# Mutating a nanobody against ArsR

The starting design is a 122-residue nanobody that sits against the helices and strands of the regulatory protein ArsR from Fluviicola, using all three of its binding loops, CDR1 to CDR3.

Target sequence: MRAIKPNNYTIEDFQVTIIGEAICHPARKRIVQLLKSNKNLTNTKLSKILNLSKPAITGHLLKLSEANIVDYKYTTHEFKIKLNTNGFNKMEQFIHEIKS

Starting design: QVQLVESGGGSAQPGGSLRLSCAVSGSILLNSYIGWFRQAPGKQRELVARIRALDGSTNYADSVKGRFTISRDNGWNTVYLQSNSLKPEDSAVYYCNVERVYESVGLSQDYWGQGTQVTVSS

Modelled complex:
């Protein structure tokens, strides 16, 4: 675990940061777009579509999950990924407040 | 928000078995560890067993290896601790725990249940 700098930010202060980190990669942006458009994506399908290894896909999904942008459903035979658009709410709220 | 409710505690004879259950509500996410801690009177709370949600890997305290088994249902709605070959030293309040890890910012959050008493008679 990487140590936090001694600036004493709260977890609430990091909510927007976590979302930003989650989408701060072209592969993760593409994963989000694919999940918006497709109902039954799995880590295996994402690996094939994006031409990335399964471990690389897992790493990307971990960052999206940290931000609550994806949920997963574990079925009998596979791991299905679902978009959770509510994961963007804190970022959307922040942008709205700044622009208004 | 994660809420955790333990059940299945109680009394056992030495060598007996108990199965603890933890009902999990709310999102545990892929970057979570879910498991069991215990606290005996006058002692610090200690890890018993946990599972990483991402890959299902497990970690056990040395004192319970080979006797206790942690598991979960496919949906992570319930996490179980099968506690076999119980000893009086296993007597404690057992707490279900979820640790959500935020690797991007180097923080974690713990969620705790209320605890369930396990008593192994001498």
């Amino acid at each position: 675990m990487r140590a936090i700098k001694p600036n004493n930010y709260t977890i609430e202060d990091f909510q927007v940061t976590i979302i930003g980190e989650a989408i701060c990669h072209p592969a993760r942006k593409r994963i989000v777009q694919l999940l918006k458009s497709n109902k039954n994506l799995t880590n295996t399908k994402l690996s094939k579509i994006l031409n990335l290894s399964k471990p690389a896909i897992t790493g990307h999904l971990l960052k999206l999950s940290e931000a609550n942008i994806v949920d997963y459903k574990y079925t009998t035979h596979e791991f299905k990924i679902k978009l959770n658009t509510n994961g963007f709410n804190k970022m959307e709220q922040f942008i709205h407040e700044i622009k208004s | 928000q994660v809420q955790l409710v333990e059940s299945g505690g109680g009394s056992a004879q030495p060598g007996g078995s108990l199965r603890l259950s933890c009902a999990v509500s709310g999102s545990i996410l892929l970057n979570s560890y879910i498991g069991w801690f215990r606290q005996a009177p006058g002692k610090q709370r200690e890890l018993v067993a946990r599972i990483r949600a991402l890959d299902g890997s497990t970690n056990y305290a040395d004192s319970v290896k080979g006797r206790f088994t942690i598991s979960r249902d496919n949906g992570w709605n319930t996490v179980y601790l099968q506690s076999n070959s119980l000893k009086p030293e296993d007597s404690a309040v057992y707490y279900c725990n979820v640790e959500r890890v935020y690797e991007s910012v180097g923080l974690s959050q713990d969620y705790w249940g209320q605890g369930t008493q396990v008593t192994v008679s001498s």

Residues are numbered sequentially along each chain, not by an antibody scheme. CDR1 lays Leu30 against target Leu61, Ser65, Tyr72 and Phe79, while CDR2 rests on target Thr58 and Leu62. CDR3 covers the target's hydrophobic Ile11, Phe14 and Ile18 and hydrogen-bonds to its Glu66. All structures and outcomes here are model predictions, not experimental results.

## Trial 1: N31K and L107R

Asn31 in CDR1 rests on target Leu62, and Leu107 in CDR3 on target Ile11 and Phe14. With the starting design as the baseline, N31K with L107R lowers predicted affinity and is dropped. The variant has no reliable modelled pose. Placing charges against hydrophobic surfaces may be costly, but either mutation could be responsible.

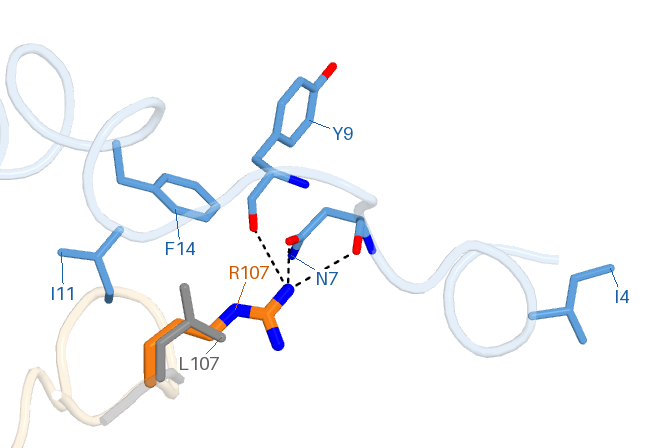
L107R near target Ile11 and Phe14, with the old side chain gray, the new one orange and target residues blue. Throughout, dashed lines are the polar contacts of just the one model drawn; only those that persist from model to model count as bonds in the text.

## Trial 2: S104N

Ser104 in CDR3 touches target Glu21 and hydrogen-bonds to Glu66 through both backbone and side chain. S104N is predicted to bind more loosely than the running best, so serine stays. The new pose is uncertain; perhaps the larger amide cannot fit where the hydroxyl does.

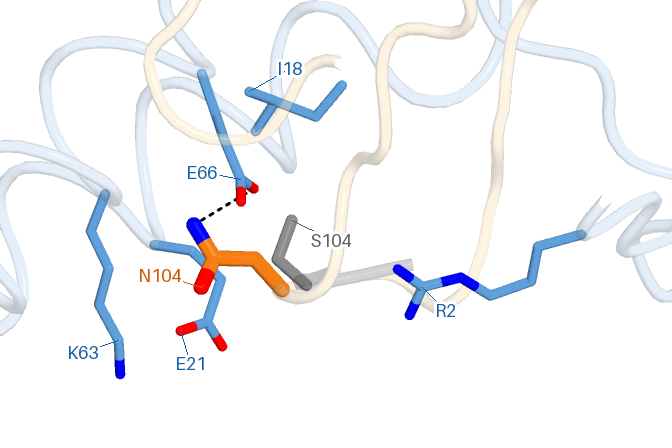
S104N near target Ile18, Glu21 and Glu66.

## Trial 3: E99K and Y102F

In CDR3, Glu99 makes no lasting target contact, while Tyr102 lies against target Ile11, Ile18 and Glu66. With E99K and Y102F in place, predicted binding rises, and both carry forward.

Phe102 keeps the same neighbours, Lys99 finds no steady partner, and binder Asn31 leaves target Leu62. These contacts do not explain the gain, which could come from the charge reversal, the lost hydroxyl or both.

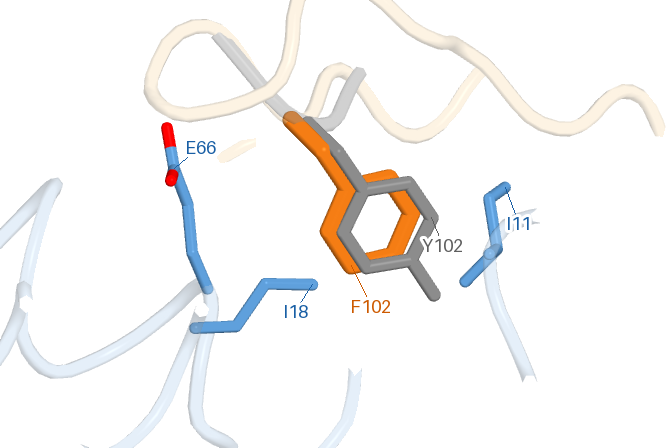
Y102F beside target Ile11, Ile18 and Glu66.

## Trial 4: L29K

Leu29 in CDR1 only grazes target Ser65, Asn68, Val70 and Asp71. The L29K form is predicted to perform better than the running best and replaces it.

Lys29 forms a salt bridge with target Asp71, and binder Arg100 gains a hydrogen bond to target Asn68. A long, positive side chain probably suits this largely polar patch better than leucine does.

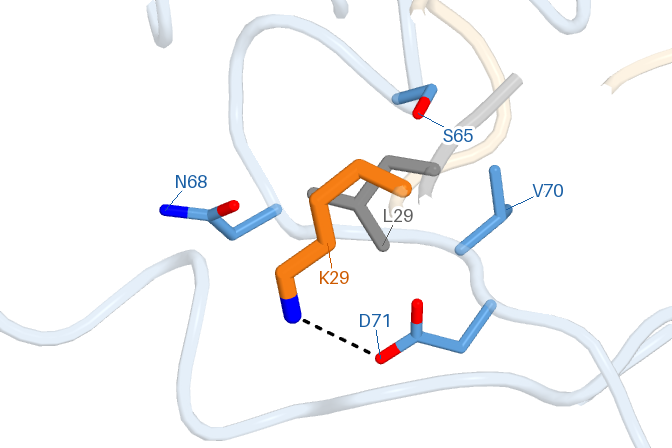
L29K beside target Ser65, Asn68, Val70 and Asp71.

## Trial 5: K29L and F102Y

Binder Lys29 pairs with target Asp71, and binder Phe102 contacts target Ile11, Ile18 and Glu66. Relative to the running best, the reversions K29L and F102Y sharply lower predicted affinity and are discarded.

Tyr102 keeps the ring's contacts, but the salt bridge disappears, and binder Asn31 loses the hold it now has on target Ser65 and Glu66. The CDR1 losses are a plausible cause, though this trial does not separate the mutations.

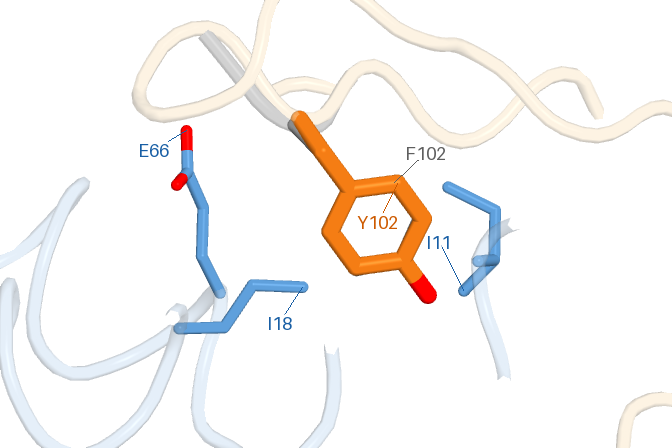
F102Y beside target Ile11, Ile18 and Glu66.

## Trial 6: I28P and Q109E

Ile28 in CDR1 brushes target Asp71 and Tyr72, and Gln109 in CDR3 leans on target Ile11. In the prediction, I28P with Q109E is about indistinguishable from the running best, which stands.

The Pro28 backbone hydrogen-bonds to target Tyr72, binder Trp76 settles against the same residue, and Glu109 stays on target Ile11. Either the added contacts are worth little here or the mutations offset each other.

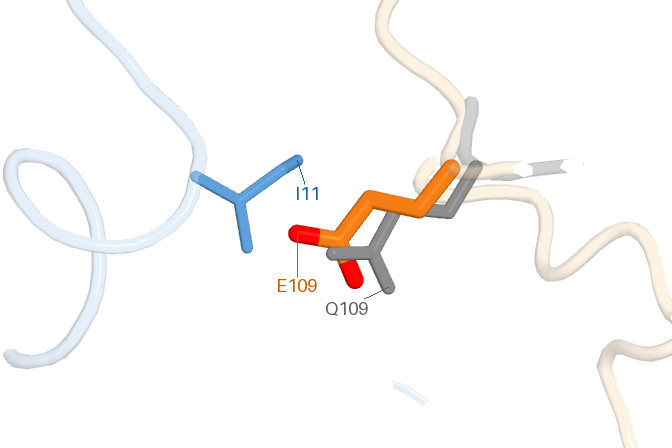
Q109E beside target Ile11.

## Trial 7: F102N

The binder's Phe102 ring covers target Ile11, Ile18 and Glu66. With F102N in place, predicted binding falls steeply, so phenylalanine stays. No dependable pose emerges. A small polar amide is probably a poor substitute for an aromatic ring against isoleucines.

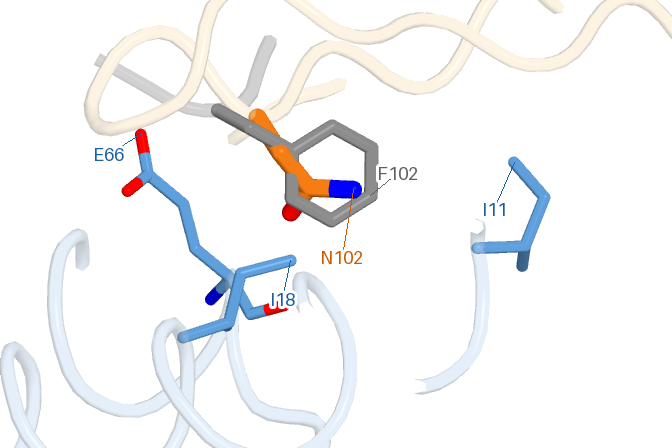
F102N near target Ile11, Ile18 and Glu66.

## Trial 8: A53I and L54G

In CDR2, Ala53 scarcely reaches target Tyr72, while Leu54 rests on target Thr58 and Leu62 and makes a backbone hydrogen bond to Tyr72. The form with A53I and L54G is predicted to outperform the running best, and both mutations are kept.

Ile53 presses against target Tyr72, whereas Gly54 has only faint contacts. Binder Ile28 gains a backbone hydrogen bond to target Tyr72, and binder Leu30 gains contact with target Phe79. The binder's framework residue Asn74 replaces Trp76 against target Tyr74. Shifting bulk from position 54 to 53 may seat the binder better on the strands, but neither mutation can be credited alone.

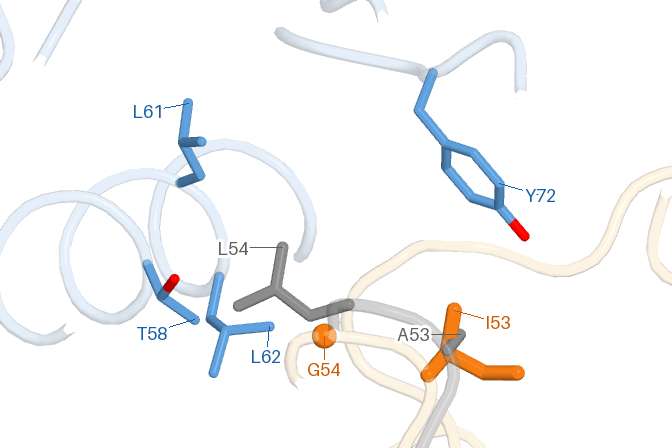
A53I and L54G beside target Thr58, Leu61, Leu62 and Tyr72.

## Trial 9: R52Y and R100N

Arg52 in CDR2 skims target Leu62. Arg100 in CDR3 hydrogen-bonds to target Asn68 and the backbone of Ser65 and Glu66. With the running best as the baseline, R52Y with R100N greatly lowers predicted affinity and is dropped.

Tyr52 remains peripheral, and Asn100 has no steady partner. CDR1 also loses its backbone bond to target Tyr72, its salt bridge to Asp71 and its contact with Phe79. Asparagine is probably too short to replace arginine, although R52Y may contribute.

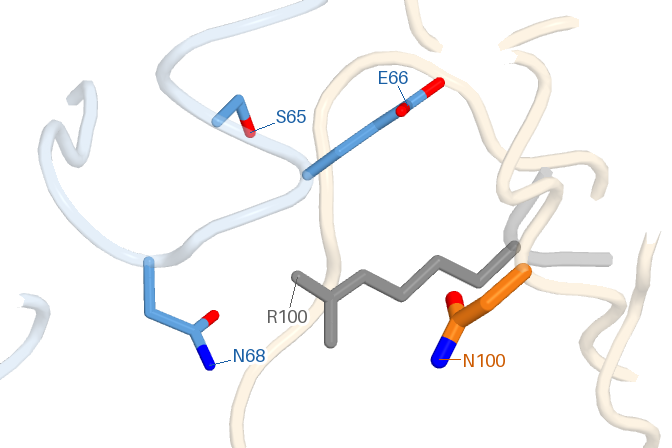
R100N near target Ser65, Glu66 and Asn68.

## Trial 10: N31G

Binder Asn31 hydrogen-bonds to target Ser65 and nestles against it and Glu66. N31G is expected to bind more loosely than the running best and is not kept.

Gly31 merely brushes target Leu62. Other contacts shuffle: target Asn68, for example, bonds to binder Lys29 instead of Arg100. The rearrangement apparently does not make up for the missing amide.

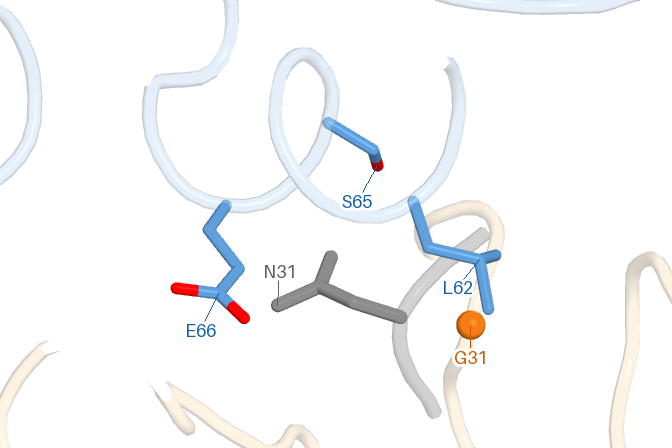
N31G near target Leu62, Ser65 and Glu66.

## Trial 11: F102Y

Binder Phe102 still lies on target Ile11, Ile18 and Glu66. With F102Y alone in place, predicted binding stays about level, and the running best is unchanged.

Tyr102 touches the same residues, suggesting that the ring matters and the hydroxyl makes little difference. This points toward E99K in trial 3 and K29L in trial 5, though the surrounding sequence has since changed.

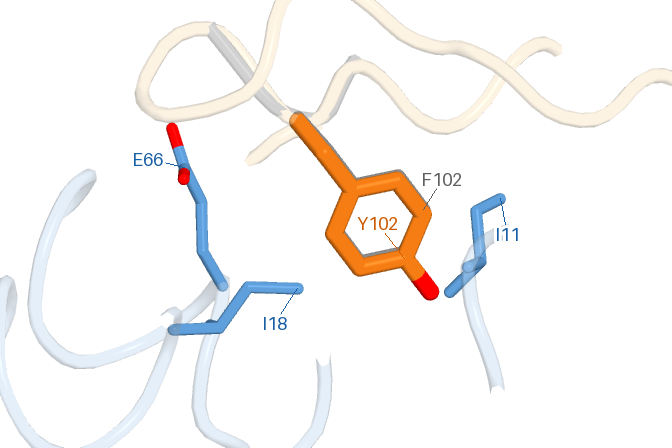
F102Y beside target Ile11, Ile18 and Glu66.

## Trial 12: I28P

Binder Ile28 now makes a backbone hydrogen bond to target Tyr72. The I28P form is predicted to perform better than the running best and takes its place.

Pro28 keeps that bond, so contacts alone do not explain the gain. Proline restricts the backbone and may hold CDR1 in its bound shape. In trial 6, Q109E or the earlier CDR2 sequence may have masked this benefit.

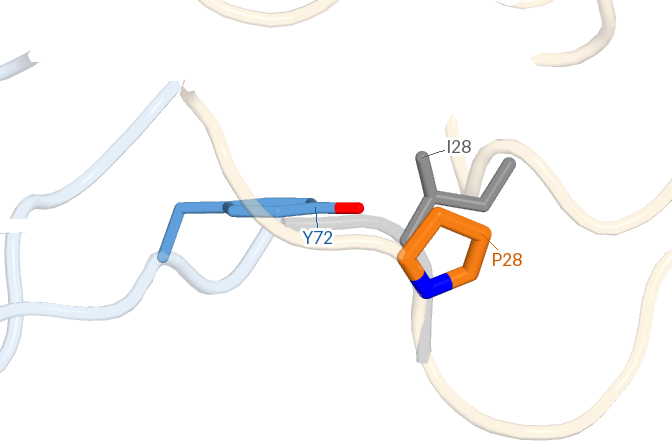
I28P beside target Tyr72.

## Trial 13: R100L

Binder Arg100 reaches target Asn68 and the backbone of Ser65 and Glu66, at the end of a helix. Compared with the running best, R100L sharply lowers predicted affinity, so arginine stays.

Leu100 makes no lasting contact, although binder Lys29 picks up a bond to target Asn68. Leucine's side chain cannot donate hydrogen bonds to backbone carbonyls, which probably explains the loss.

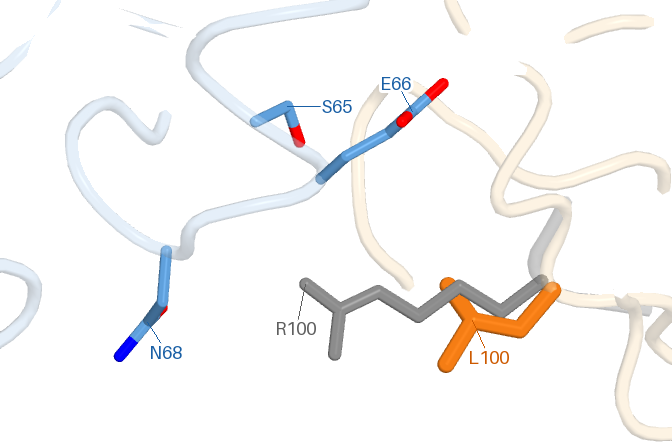
R100L near target Ser65, Glu66 and Asn68.

## Trial 14: R100N

R100N puts a polar amide where binder Arg100 bonds to target Ser65, Glu66 and Asn68. The variant is predicted to bind far more loosely than the running best and is discarded.

Asn100 finds no steady partner and, among other shifts, binder Lys29 loses its salt bridge to target Asp71. Polarity alone seems insufficient: the site probably needs arginine's reach, its charge or both.

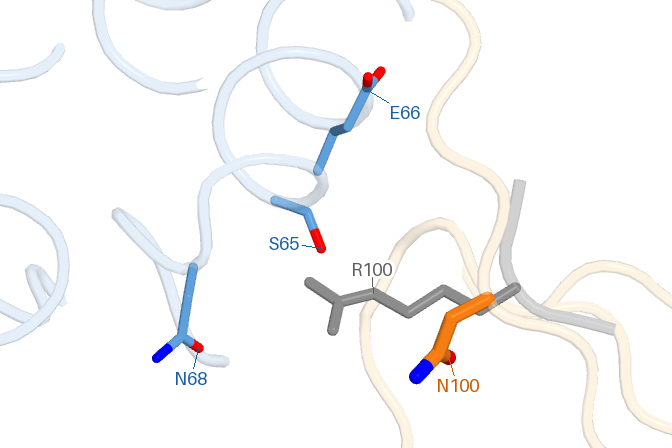
R100N near target Ser65, Glu66 and Asn68.

## Trial 15: D55N and S108R

Asp55 in CDR2 rests on target Thr58, and Ser108 in CDR3 grazes target Ile11. With D55N and S108R in place, predicted binding falls, and neither is kept.

Asn55 hardly reaches target Thr58, and Arg108 has no stable contact. Binder Glu103 no longer sits near the like charge of target Glu66, but any relief appears outweighed. Which mutation is costly remains unclear.

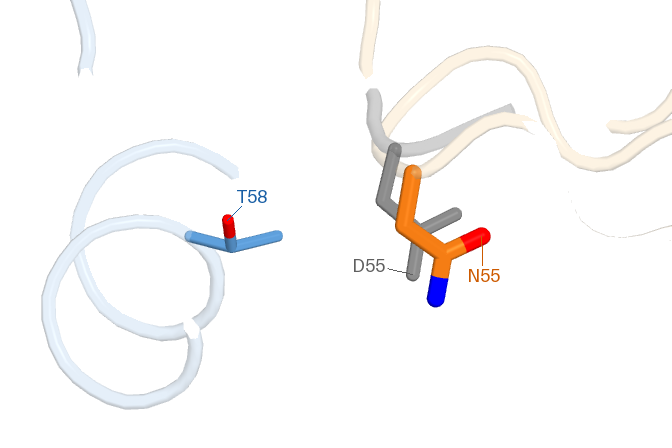
D55N beside target Thr58.

## Trial 16: N31V and R52N

Binder Asn31 bonds to target Ser65 and touches Glu66, while binder Arg52 just reaches target Leu62. The form with N31V and R52N is predicted to perform far worse than the running best and is dropped.

The variant cannot be placed reliably. Valine's side chain cannot hydrogen-bond, a plausible cost given the glycine result, but R52N may share the blame.

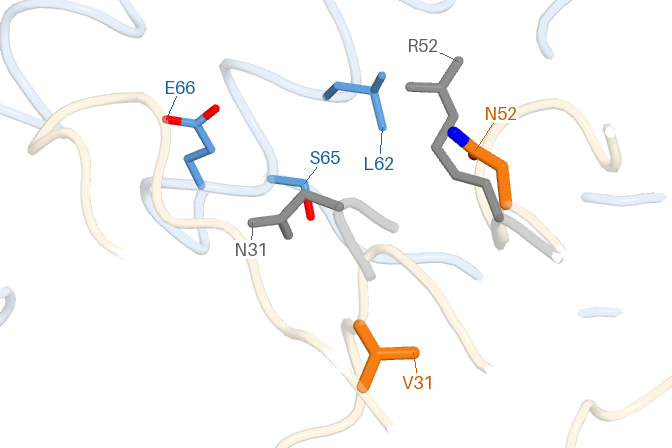
N31V and R52N, laid onto the earlier design's pose, near target Leu62, Ser65 and Glu66.

## Trial 17: P28F and L30P

In CDR1, the Pro28 backbone bonds to target Tyr72. Binder Leu30 fits against target Ser65, Tyr72 and Phe79, with a backbone bond to Ser65. Against the running best, P28F with L30P greatly lowers predicted affinity and is discarded.

No trustworthy pose results. Proline at position 30 removes both leucine's bulk and the backbone NH, while phenylalanine at 28 may loosen the loop; either could matter.

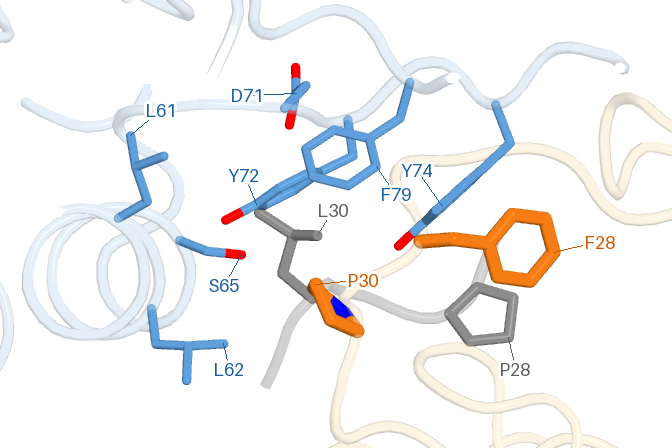
P28F and L30P near target Ser65, Asp71, Tyr72 and Phe79.

## Trial 18: N31D and G54K

Binder Asn31 sits against target Ser65 and Glu66, and binder Gly54 lightly touches target Thr58 and Leu62. N31D with G54K is predicted to bind far more loosely than the running best, which stands.

Asp31 hydrogen-bonds to target Ser65 and the Glu66 backbone, and Lys54 lies on target Leu62. However, binder Pro28 loses its bond to target Tyr72, and binder Leu30 shifts its packing from target Ser65 and Phe79 to Leu61 and Leu62. A negative charge beside target Glu66, or restored bulk at binder position 54, may displace CDR1.

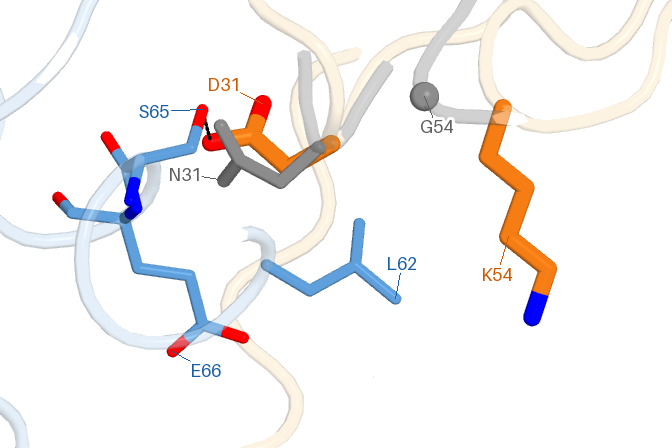
N31D and G54K beside target Leu62, Ser65 and Glu66.

## The design with I28P, L29K, A53I, L54G, E99K and Y102F

The best design overall is the one from trial 12. It is predicted to bind far better than the starting design, with a confidently modelled interface.

Final design: QVQLVESGGGSAQPGGSLRLSCAVSGSPKLNSYIGWFRQAPGKQRELVARIRIGDGSTNYADSVKGRFTISRDNGWNTVYLQSNSLKPEDSAVYYCNVKRVFESVGLSQDYWGQGTQVTVSS

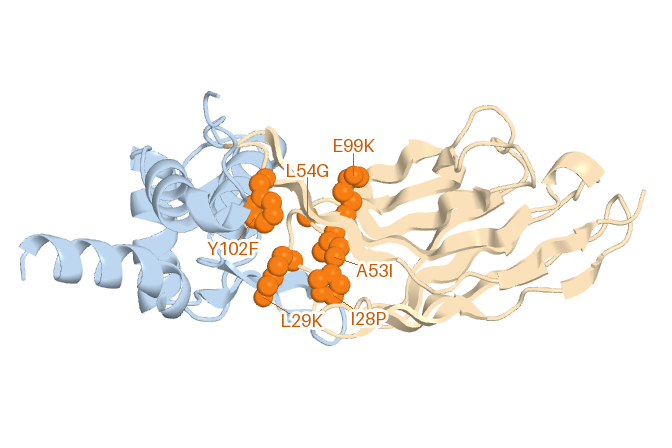
The final complex, with the target pale blue, the binder pale orange and side chains that differ from the start as orange spheres.

## What this target wants from a binder

Around target Ser65, Glu66 and Asn68, the predictions favor hydrogen bonding from a long arginine at binder position 100, a neutral asparagine at 31 and a small serine at 104. Over target Ile11, Phe14 and Ile18, they favor hydrophobic cover: phenylalanine or tyrosine at binder position 102, alongside Val105 and Leu107.

Along the target's strands, the favored binder has proline at 28, lysine at 29 to pair with target Asp71, and leucine at 30 against target Tyr72 and Phe79. Binder Ile53 and Gly54 are supported only as a pair, and Lys99 is never tested alone.

The predictions argue against shortening binder Arg100, removing the ring at 102, stripping the side chain from 31 or putting asparagine at 104. Proline at 30 and charges at 31, 54 or 107 also warrant caution, although that evidence comes only from paired mutations.